Student: The target is the DUF3006 domain-containing protein from Cytobacillus horneckiae, possibly just one domain of it: MYSAYFDRKEGNQAVILIESLKKQITVHAEKLPEDCFPGTWLKIELQDGQPSHIHIDKDKTEKEQAKTAGLLAKLQSKKGKSNYKK

The starting nanobody, numbered sequentially along its chain, is: QVQLQESGGGLVQPGGSLRLSCAASGSDVRFYNVGWYRQAPGKQREPVAISARFGSTGYAEPVKGRFTISRDNAQNKVYLQMNSLKPEDTAVYYCWLQDPDTGEESWGQGTQVTVSS

Here is the predicted structure of the unmutated complex.
Amino acid sequence: MYSAYFDRKEGNQAVILIESLKKQITVHAEKLPEDCFPGTWLKIELQDGQPSHIHIDKDKTEKEQAKTAGLLAKLQSKKGKSNYKK
Amino acid sequence: QVQLQESGGGLVQPGGSLRLSCAASGSDVRFYNVGWYRQAPGKQREPVAISARFGSTGYAEPVKGRFTISRDNAQNKVYLQMNSLKPEDTAVYYCWLQDPDTGEESWGQGTQVTVSS
Repeated sequence: MYSAYFDRKEGNQAVILIESLKKQITVHAEKLPEDCFPGTWLKIELQDGQPSHIHIDKDKTEKEQAKTAGLLAKLQSKKGKSNYKK
Repeated sequence: QVQLQESGGGLVQPGGSLRLSCAASGSDVRFYNVGWYRQAPGKQREPVAISARFGSTGYAEPVKGRFTISRDNAQNKVYLQMNSLKPEDTAVYYCWLQDPDTGEESWGQGTQVTVSS
């Protein structure tokens, strides 16, 4: 099982980024689960470098969104905001 | 393993523009969080712009609307376009890369930006 990211759709092809392998593959869009859009995280099985089973990983999708929010929060700085209110 | 090399710094007049470039090697930037930090003399290093893995971006308040972070995945580069530069933007600017799974960070050597009349 690999964790993978649905990056974009190009015509009838879906571009998938495999996290642990740091590698791009393409699959026919028809092989994707229903309600799968760019930005969705997937669990995939590979057989001879080709996907055999593809499932939506809702928990991973939610966790990655939370990580992104936390990361961007670093841009909120206390310096220069208030004198000494806190 | 990951190596980052900044370029594009220099001396510029207030109101001017610079584009900083960061070349990455040993990693594919698509799989990492990337960003730019800066450090002015006598101050702590602070984040300026962050591009999260897979899309979302954010900016520090003093640079919103003036600075733009972008990626060139084909060339494995990260850019910072800096417009309407002010003397308070004078700092060493550092390219930053973070593995979102481990939290490990990589830093460039820094490039000096000086905004002066």

Where do they meet?

Tutor: The target offers strands bearing Tyr5, Leu17, Lys22 and Trp41, the acidic Glu19 and Glu64, and a helical stretch with Thr68, Leu71, Leu72 and Leu75. All structures and binding effects here are predictions, not experimental findings.

Student: The first step is p.Phe31Tyr/p.Tyr32Gln in CDR1. Phe31 rests against target Leu17, Lys22 and Lys23, and Tyr32 against Lys22. What happens?

Tutor: It ranks far worse. Tyr31 keeps only Lys22, Gln32 has no lasting contact, and the binder shifts, breaking its Arg53 salt bridge to target Glu64. Lost CDR1 packing may be responsible, though the changes cannot be separated.

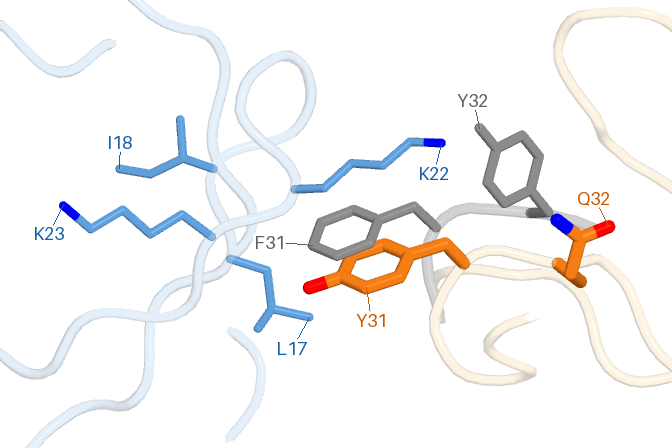
Binder p.Phe31Tyr/p.Tyr32Gln near target Leu17, Lys22 and Lys23, with old side chains gray, new ones orange and target residues blue. Only one of the repeated predictions is pictured each time, with dashes for its possible hydrogen bonds; the text counts only contacts that most of the models share.

Student: And p.Ala52Gln/p.Asp101Ala? In CDR2, Ala52 touches target Thr68; in CDR3, Asp101 sits near the similarly charged target Glu19.

Tutor: Predicted affinity is lower. Gln52 hydrogen-bonds to Thr68, and Ala101 leaves the interface. Gaining a bond and removing a repulsion sound helpful, so the contacts do not explain this.

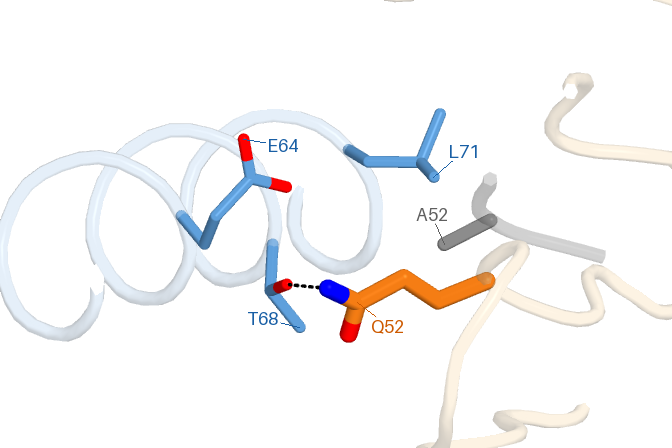
Binder p.Ala52Gln beside target Glu64, Thr68 and Leu71.

Student: What about p.Phe31Val/p.Arg53Gly? Phe31 covers the target's Leu17 patch, while Arg53 in CDR2 forms salt bridges with target Glu19 and Glu64 and lies against Trp41.

Tutor: The calculation strongly disfavors it. Neither replacement holds a contact, and the binder moves. Giving up both aromatic packing and charge pairing probably costs too much.

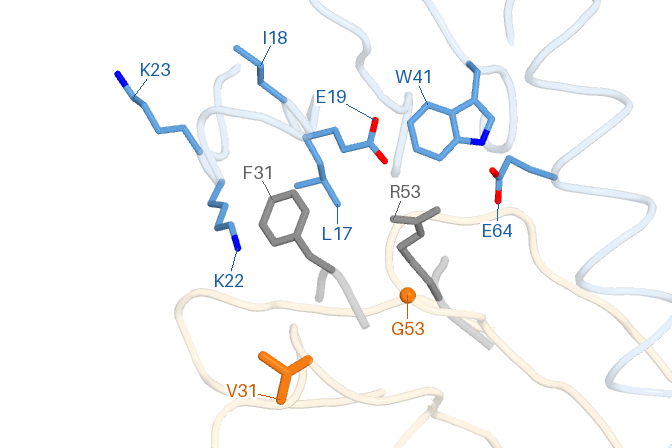
Binder p.Phe31Val/p.Arg53Gly with target Leu17, Glu19, Trp41 and Glu64.

Student: Then p.Phe31Trp/p.Asp101His, replacing the ring on target Leu17 and the acid near target Glu19?

Tutor: This ranks better and becomes the working design. Trp31 retains the old contacts and adds target Ile18, while His101 rests on Glu19 and hydrogen-bonds to it. A broader ring and a repulsion turned into a bond could both contribute.

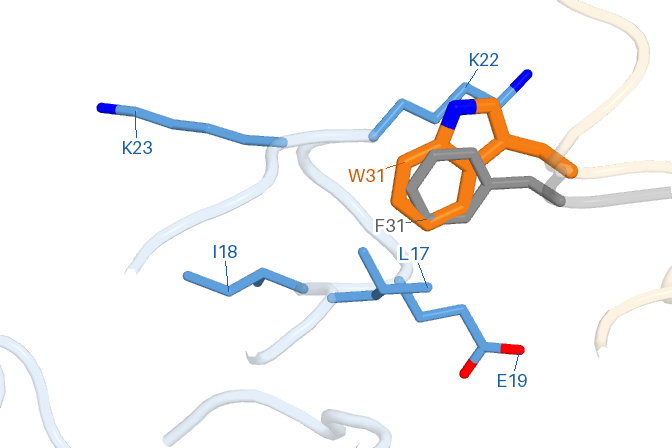
Binder p.Phe31Trp among target Leu17, Ile18, Lys22 and Lys23.

Student: How does p.Tyr32Asn/p.Tyr59Phe fare? Tyr32 now just grazes target Lys22, and Tyr59 in CDR2 grazes target Leu75.

Tutor: It is predicted to boost binding, and both changes are carried forward. Asn32 has no stable contact, and Phe59 only brushes target Leu75 and Gln76. However, binder Trp31, Arg53 and Phe54 all settle against target Glu19, so the benefit may be indirect.

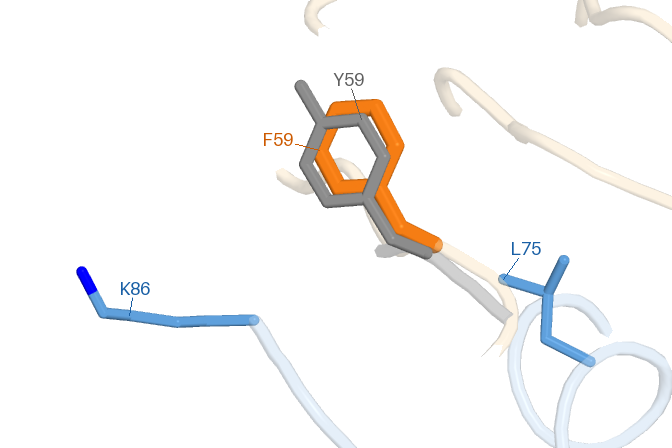
Binder p.Tyr59Phe with target Leu75 and Lys86.

Student: Next is p.Ile50Ala/p.Gly58Ala in CDR2. Ile50 nestles against target Leu71, Leu72 and Leu75; Gly58 skims the latter two.

Tutor: Predicted affinity is much lower. Ala50 hardly reaches the leucines, and although Ala58 meets Leu72 and Leu75, the binder shifts. This greasy patch may need bulk at position 50, or Ala58 may push the binder aside.

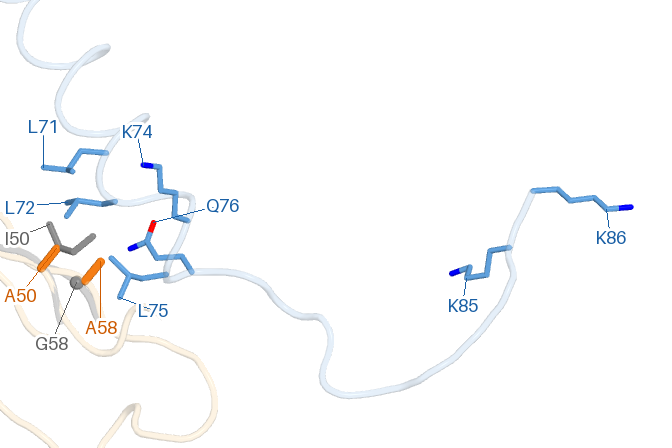
Binder p.Ile50Ala/p.Gly58Ala facing target Leu71, Leu72 and Leu75.

Student: What of p.Trp31Phe/p.Phe59Tyr? Trp31 lies on target Leu17, Glu19 and Lys22, and Phe59 is at the fringe of target Leu75 and Gln76.

Tutor: These reversions rank far worse. Phe31 loses its hold, Tyr59 only brushes Leu75, and binder Arg53, Phe54 and His101 lose packing or bonding with Glu19. That suggests these contacts depend on one another.

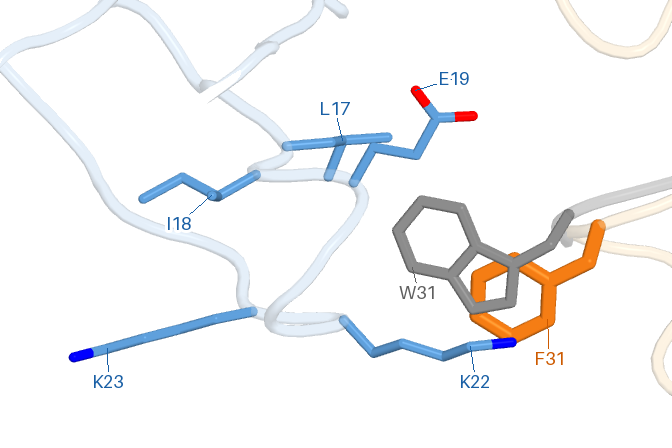
Binder p.Trp31Phe near target Leu17, Glu19 and Lys22.

Student: And p.Ala52Thr/p.Ser56Asn in CDR2? Both old residues lightly touch target Thr68, with Ala52 also near Leu71 and Ser56 near Leu72.

Tutor: The pair is disfavored by the calculation. Thr52 remains marginal, Asn56 leans on Thr68, and binder His101 loses its bond to target Glu19. These polar groups gain no hydrogen bond, perhaps leaving that loss uncompensated.

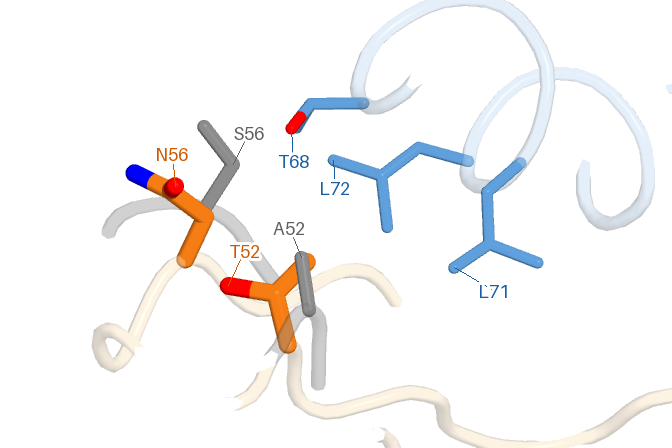
Binder p.Ala52Thr/p.Ser56Asn beside target Thr68, Leu71 and Leu72.

Student: Now p.Phe54Tyr/p.Gly58Leu. Phe54 in CDR2 sits among target Tyr5, Leu17, Glu19 and Trp41, while Gly58 skims target Leu72 and Leu75.

Tutor: It is predicted to diminish binding greatly. Tyr54 gives up Leu17 and Glu19, though its backbone bonds to target Thr68. Leu58 engages the helical leucines, but the binder shifts, and its Asn33 and Ile50 leave target Leu71. Added bulk at either position may displace existing contacts.

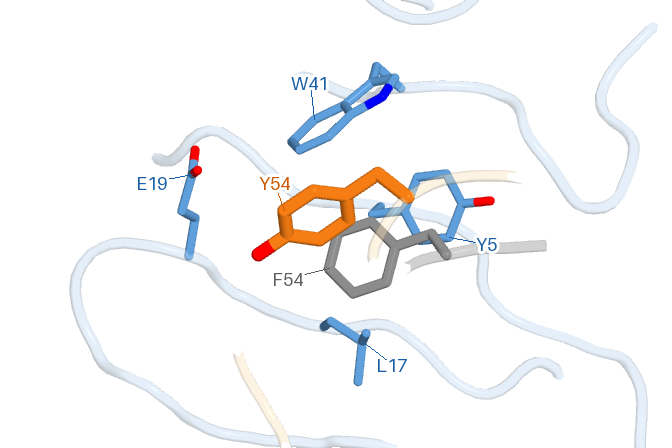
Binder p.Phe54Tyr among target Tyr5, Leu17, Glu19 and Trp41.

Student: What follows from p.Arg30Ser/p.Trp31Leu? In the working design, Arg30 in CDR1 pairs with target Asp7, and Trp31 covers target Leu17, Glu19 and Lys22.

Tutor: Predicted affinity drops sharply. Neither new residue stays in contact, the binder repositions, and its Arg53 loses the salt bridges to target Glu19 and Glu64. CDR1 may help hold CDR2 in place.

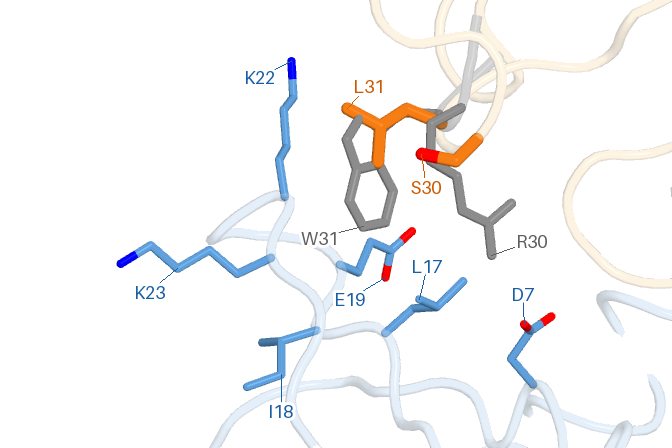
Binder p.Arg30Ser/p.Trp31Leu with target Asp7, Leu17, Glu19 and Lys22.

Student: How about p.Ile50Val/p.Phe54Val? Ile50 meets the target's helical leucines, and Phe54 its Tyr5, Leu17, Glu19 and Trp41.

Tutor: That ranks worse. Val50 keeps the same partners, but Val54 reaches only Tyr5 and Trp41, and binder His101 stops bonding to Glu19. An underfilled site at position 54 is a plausible cause, though it is not isolated.

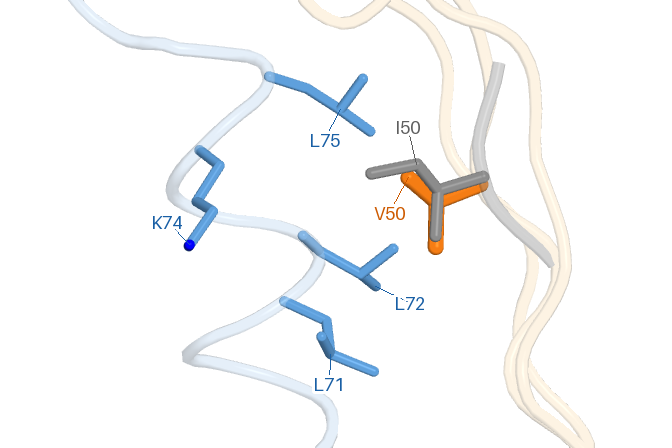
Binder p.Ile50Val against target Leu71, Leu72 and Leu75.

Student: What does p.Ala52Val do alone? Ala52 has only glancing contact with target Thr68 and Leu71.

Tutor: The calculation favors it, and it joins the working design. Val52 fits against target Thr68 and Leu72. Binder Arg30 and the Phe54 backbone gain hydrogen bonds to target Gln24 and Tyr5, respectively, although Ile50 leaves Leu71. A small, nonpolar branched side chain seems to fill space that alanine leaves open.

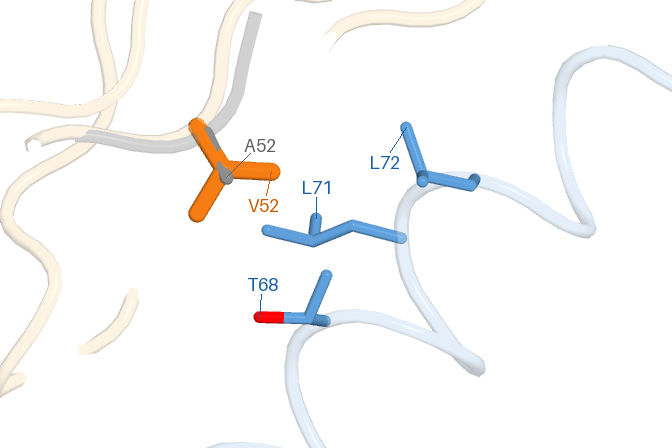
Binder p.Ala52Val beside target Thr68, Leu71 and Leu72.

Student: And p.Trp31Phe by itself, where Trp31 spans target Leu17, Glu19 and Lys22?

Tutor: Predicted affinity is lower. Phe31 keeps Glu19 and Lys22 but misses Leu17. This isolates an advantage for tryptophan, probably because its larger ring covers more of the patch.

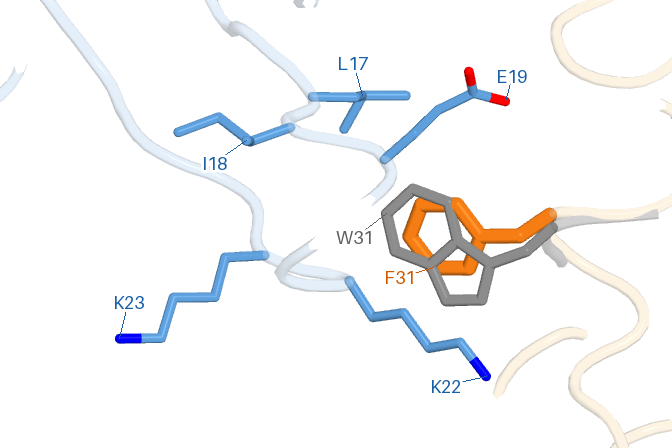
Binder p.Trp31Phe with target Leu17, Glu19 and Lys22.

Student: Then p.Trp31Leu/p.Val52Phe? Trp31 occupies that same patch, and Val52 sits on target Thr68 and Leu72.

Tutor: It ranks far worse. No reliable bound arrangement emerges, so there are no contacts to interpret. Too little bulk at 31 or too much at 52 is only a guess.

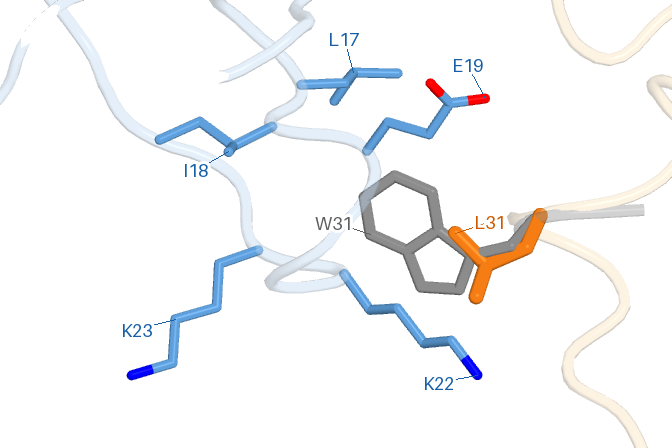
Binder p.Trp31Leu with target Leu17, Glu19 and Lys22.

Student: What about p.Trp31Asn/p.Ser56Arg? Trp31 rests on target Leu17, Glu19 and Lys22, and Ser56 brushes target Thr68 and Leu72.

Tutor: This is strongly disfavored by the calculation. Asn31 retains only Lys22, Arg56 lies against Leu72, and binder Arg53 leaves target Trp41. A salt bridge appears between binder Glu105 and target Lys74, but apparently cannot offset the losses. A small amide likely substitutes poorly for a broad ring.

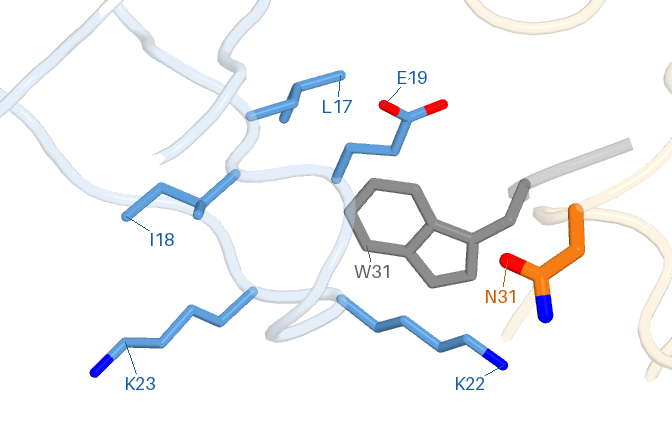
Binder p.Trp31Asn near target Leu17, Glu19 and Lys22.

Student: And p.Phe54Leu/p.Glu105His? Phe54 contacts target Tyr5, Leu17, Glu19 and Trp41, while Glu105 in CDR3 just reaches target Lys74.

Tutor: The pair is predicted to diminish binding markedly. Leu54 keeps the backbone bond to Tyr5 but misses Leu17, His105 stays peripheral, and binder His101 loses its Glu19 bond. The missing ring or the missing charge near Lys74 could matter, though these modest contact differences hardly explain so large a fall.

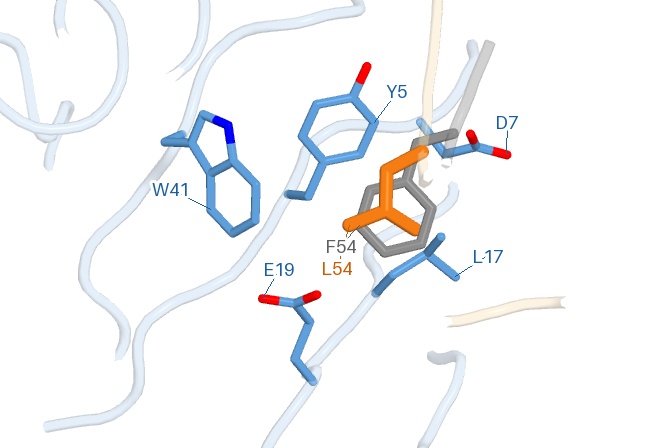
Binder p.Phe54Leu among target Tyr5, Leu17, Glu19 and Trp41.

Student: How does p.Val52Leu/p.Gly58Ser do? Val52 sits against target Thr68 and Leu72, and Gly58 skims target Leu72 and Leu75.

Tutor: Predicted affinity is far lower, and the binder's placement is too uncertain to read. Both changes add bulk facing the helix, so crowding is possible but unconfirmed.

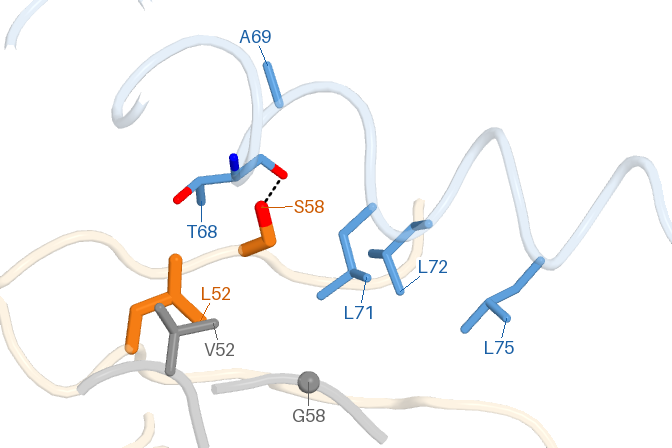
Binder p.Val52Leu/p.Gly58Ser facing target Thr68, Leu72 and Leu75.

Student: And p.Arg53Tyr? Arg53 bridges target Glu19 and Glu64 and lies on Trp41, though it is also near the positive Lys60.

Tutor: It ranks far worse. Tyr53 keeps Trp41 but cannot form the salt bridges, and binder Trp31 slips off target Leu17. As the only change, it points to charge pairing being worth more than relief from Lys60.

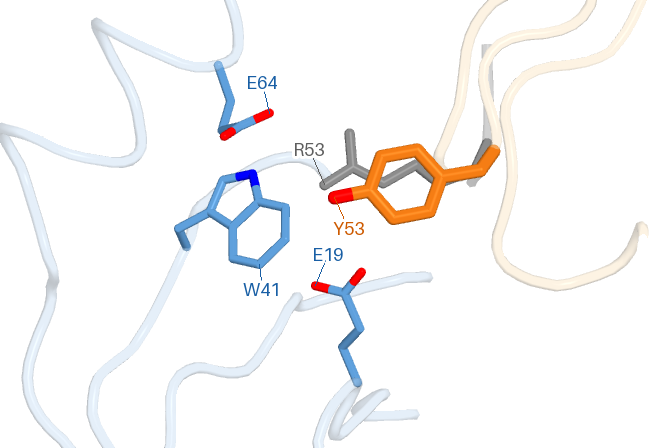
Binder p.Arg53Tyr with target Glu19, Trp41 and Glu64.

Student: Which design comes out best overall?

Tutor: The one carrying p.Phe31Trp/p.Tyr32Asn/p.Ala52Val/p.Tyr59Phe/p.Asp101His, which ranks far better than the start and has a confidently predicted interface: QVQLQESGGGLVQPGGSLRLSCAASGSDVRWNNVGWYRQAPGKQREPVAISVRFGSTGFAEPVKGRFTISRDNAQNKVYLQMNSLKPEDTAVYYCWLQDPHTGEESWGQGTQVTVSS

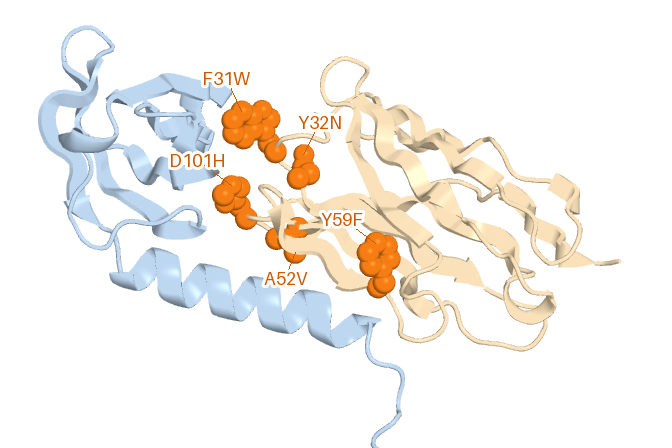
The whole final complex, with the target pale blue, the binder pale orange and side chains that differ from the start as orange spheres.

Student: So what does this target want from a binder?

Tutor: The predictions favor a broad ring, Trp31, over target Leu17, Glu19 and Lys22, and a long positive side chain, Arg53, between target Glu19 and Glu64. Single changes support both, as they do the compact, nonpolar Val52 against target Thr68 and Leu72.

Evidence from paired changes is less certain. It favors Phe54 among target Tyr5, Leu17 and Trp41, hydrophobic Ile50 on the target's helical leucines, and a hydrogen-bonding His101 beside target Glu19. Binder Asn32 and Phe59 may help indirectly.

The predictions argue against shrinking binder position 31 or losing the charge at 53. More tentatively, they discourage replacing Phe54, putting polar or bulkier residues in place of Val52, and enlarging Gly58, since new contacts on the helix can come at the expense of those around target Glu19.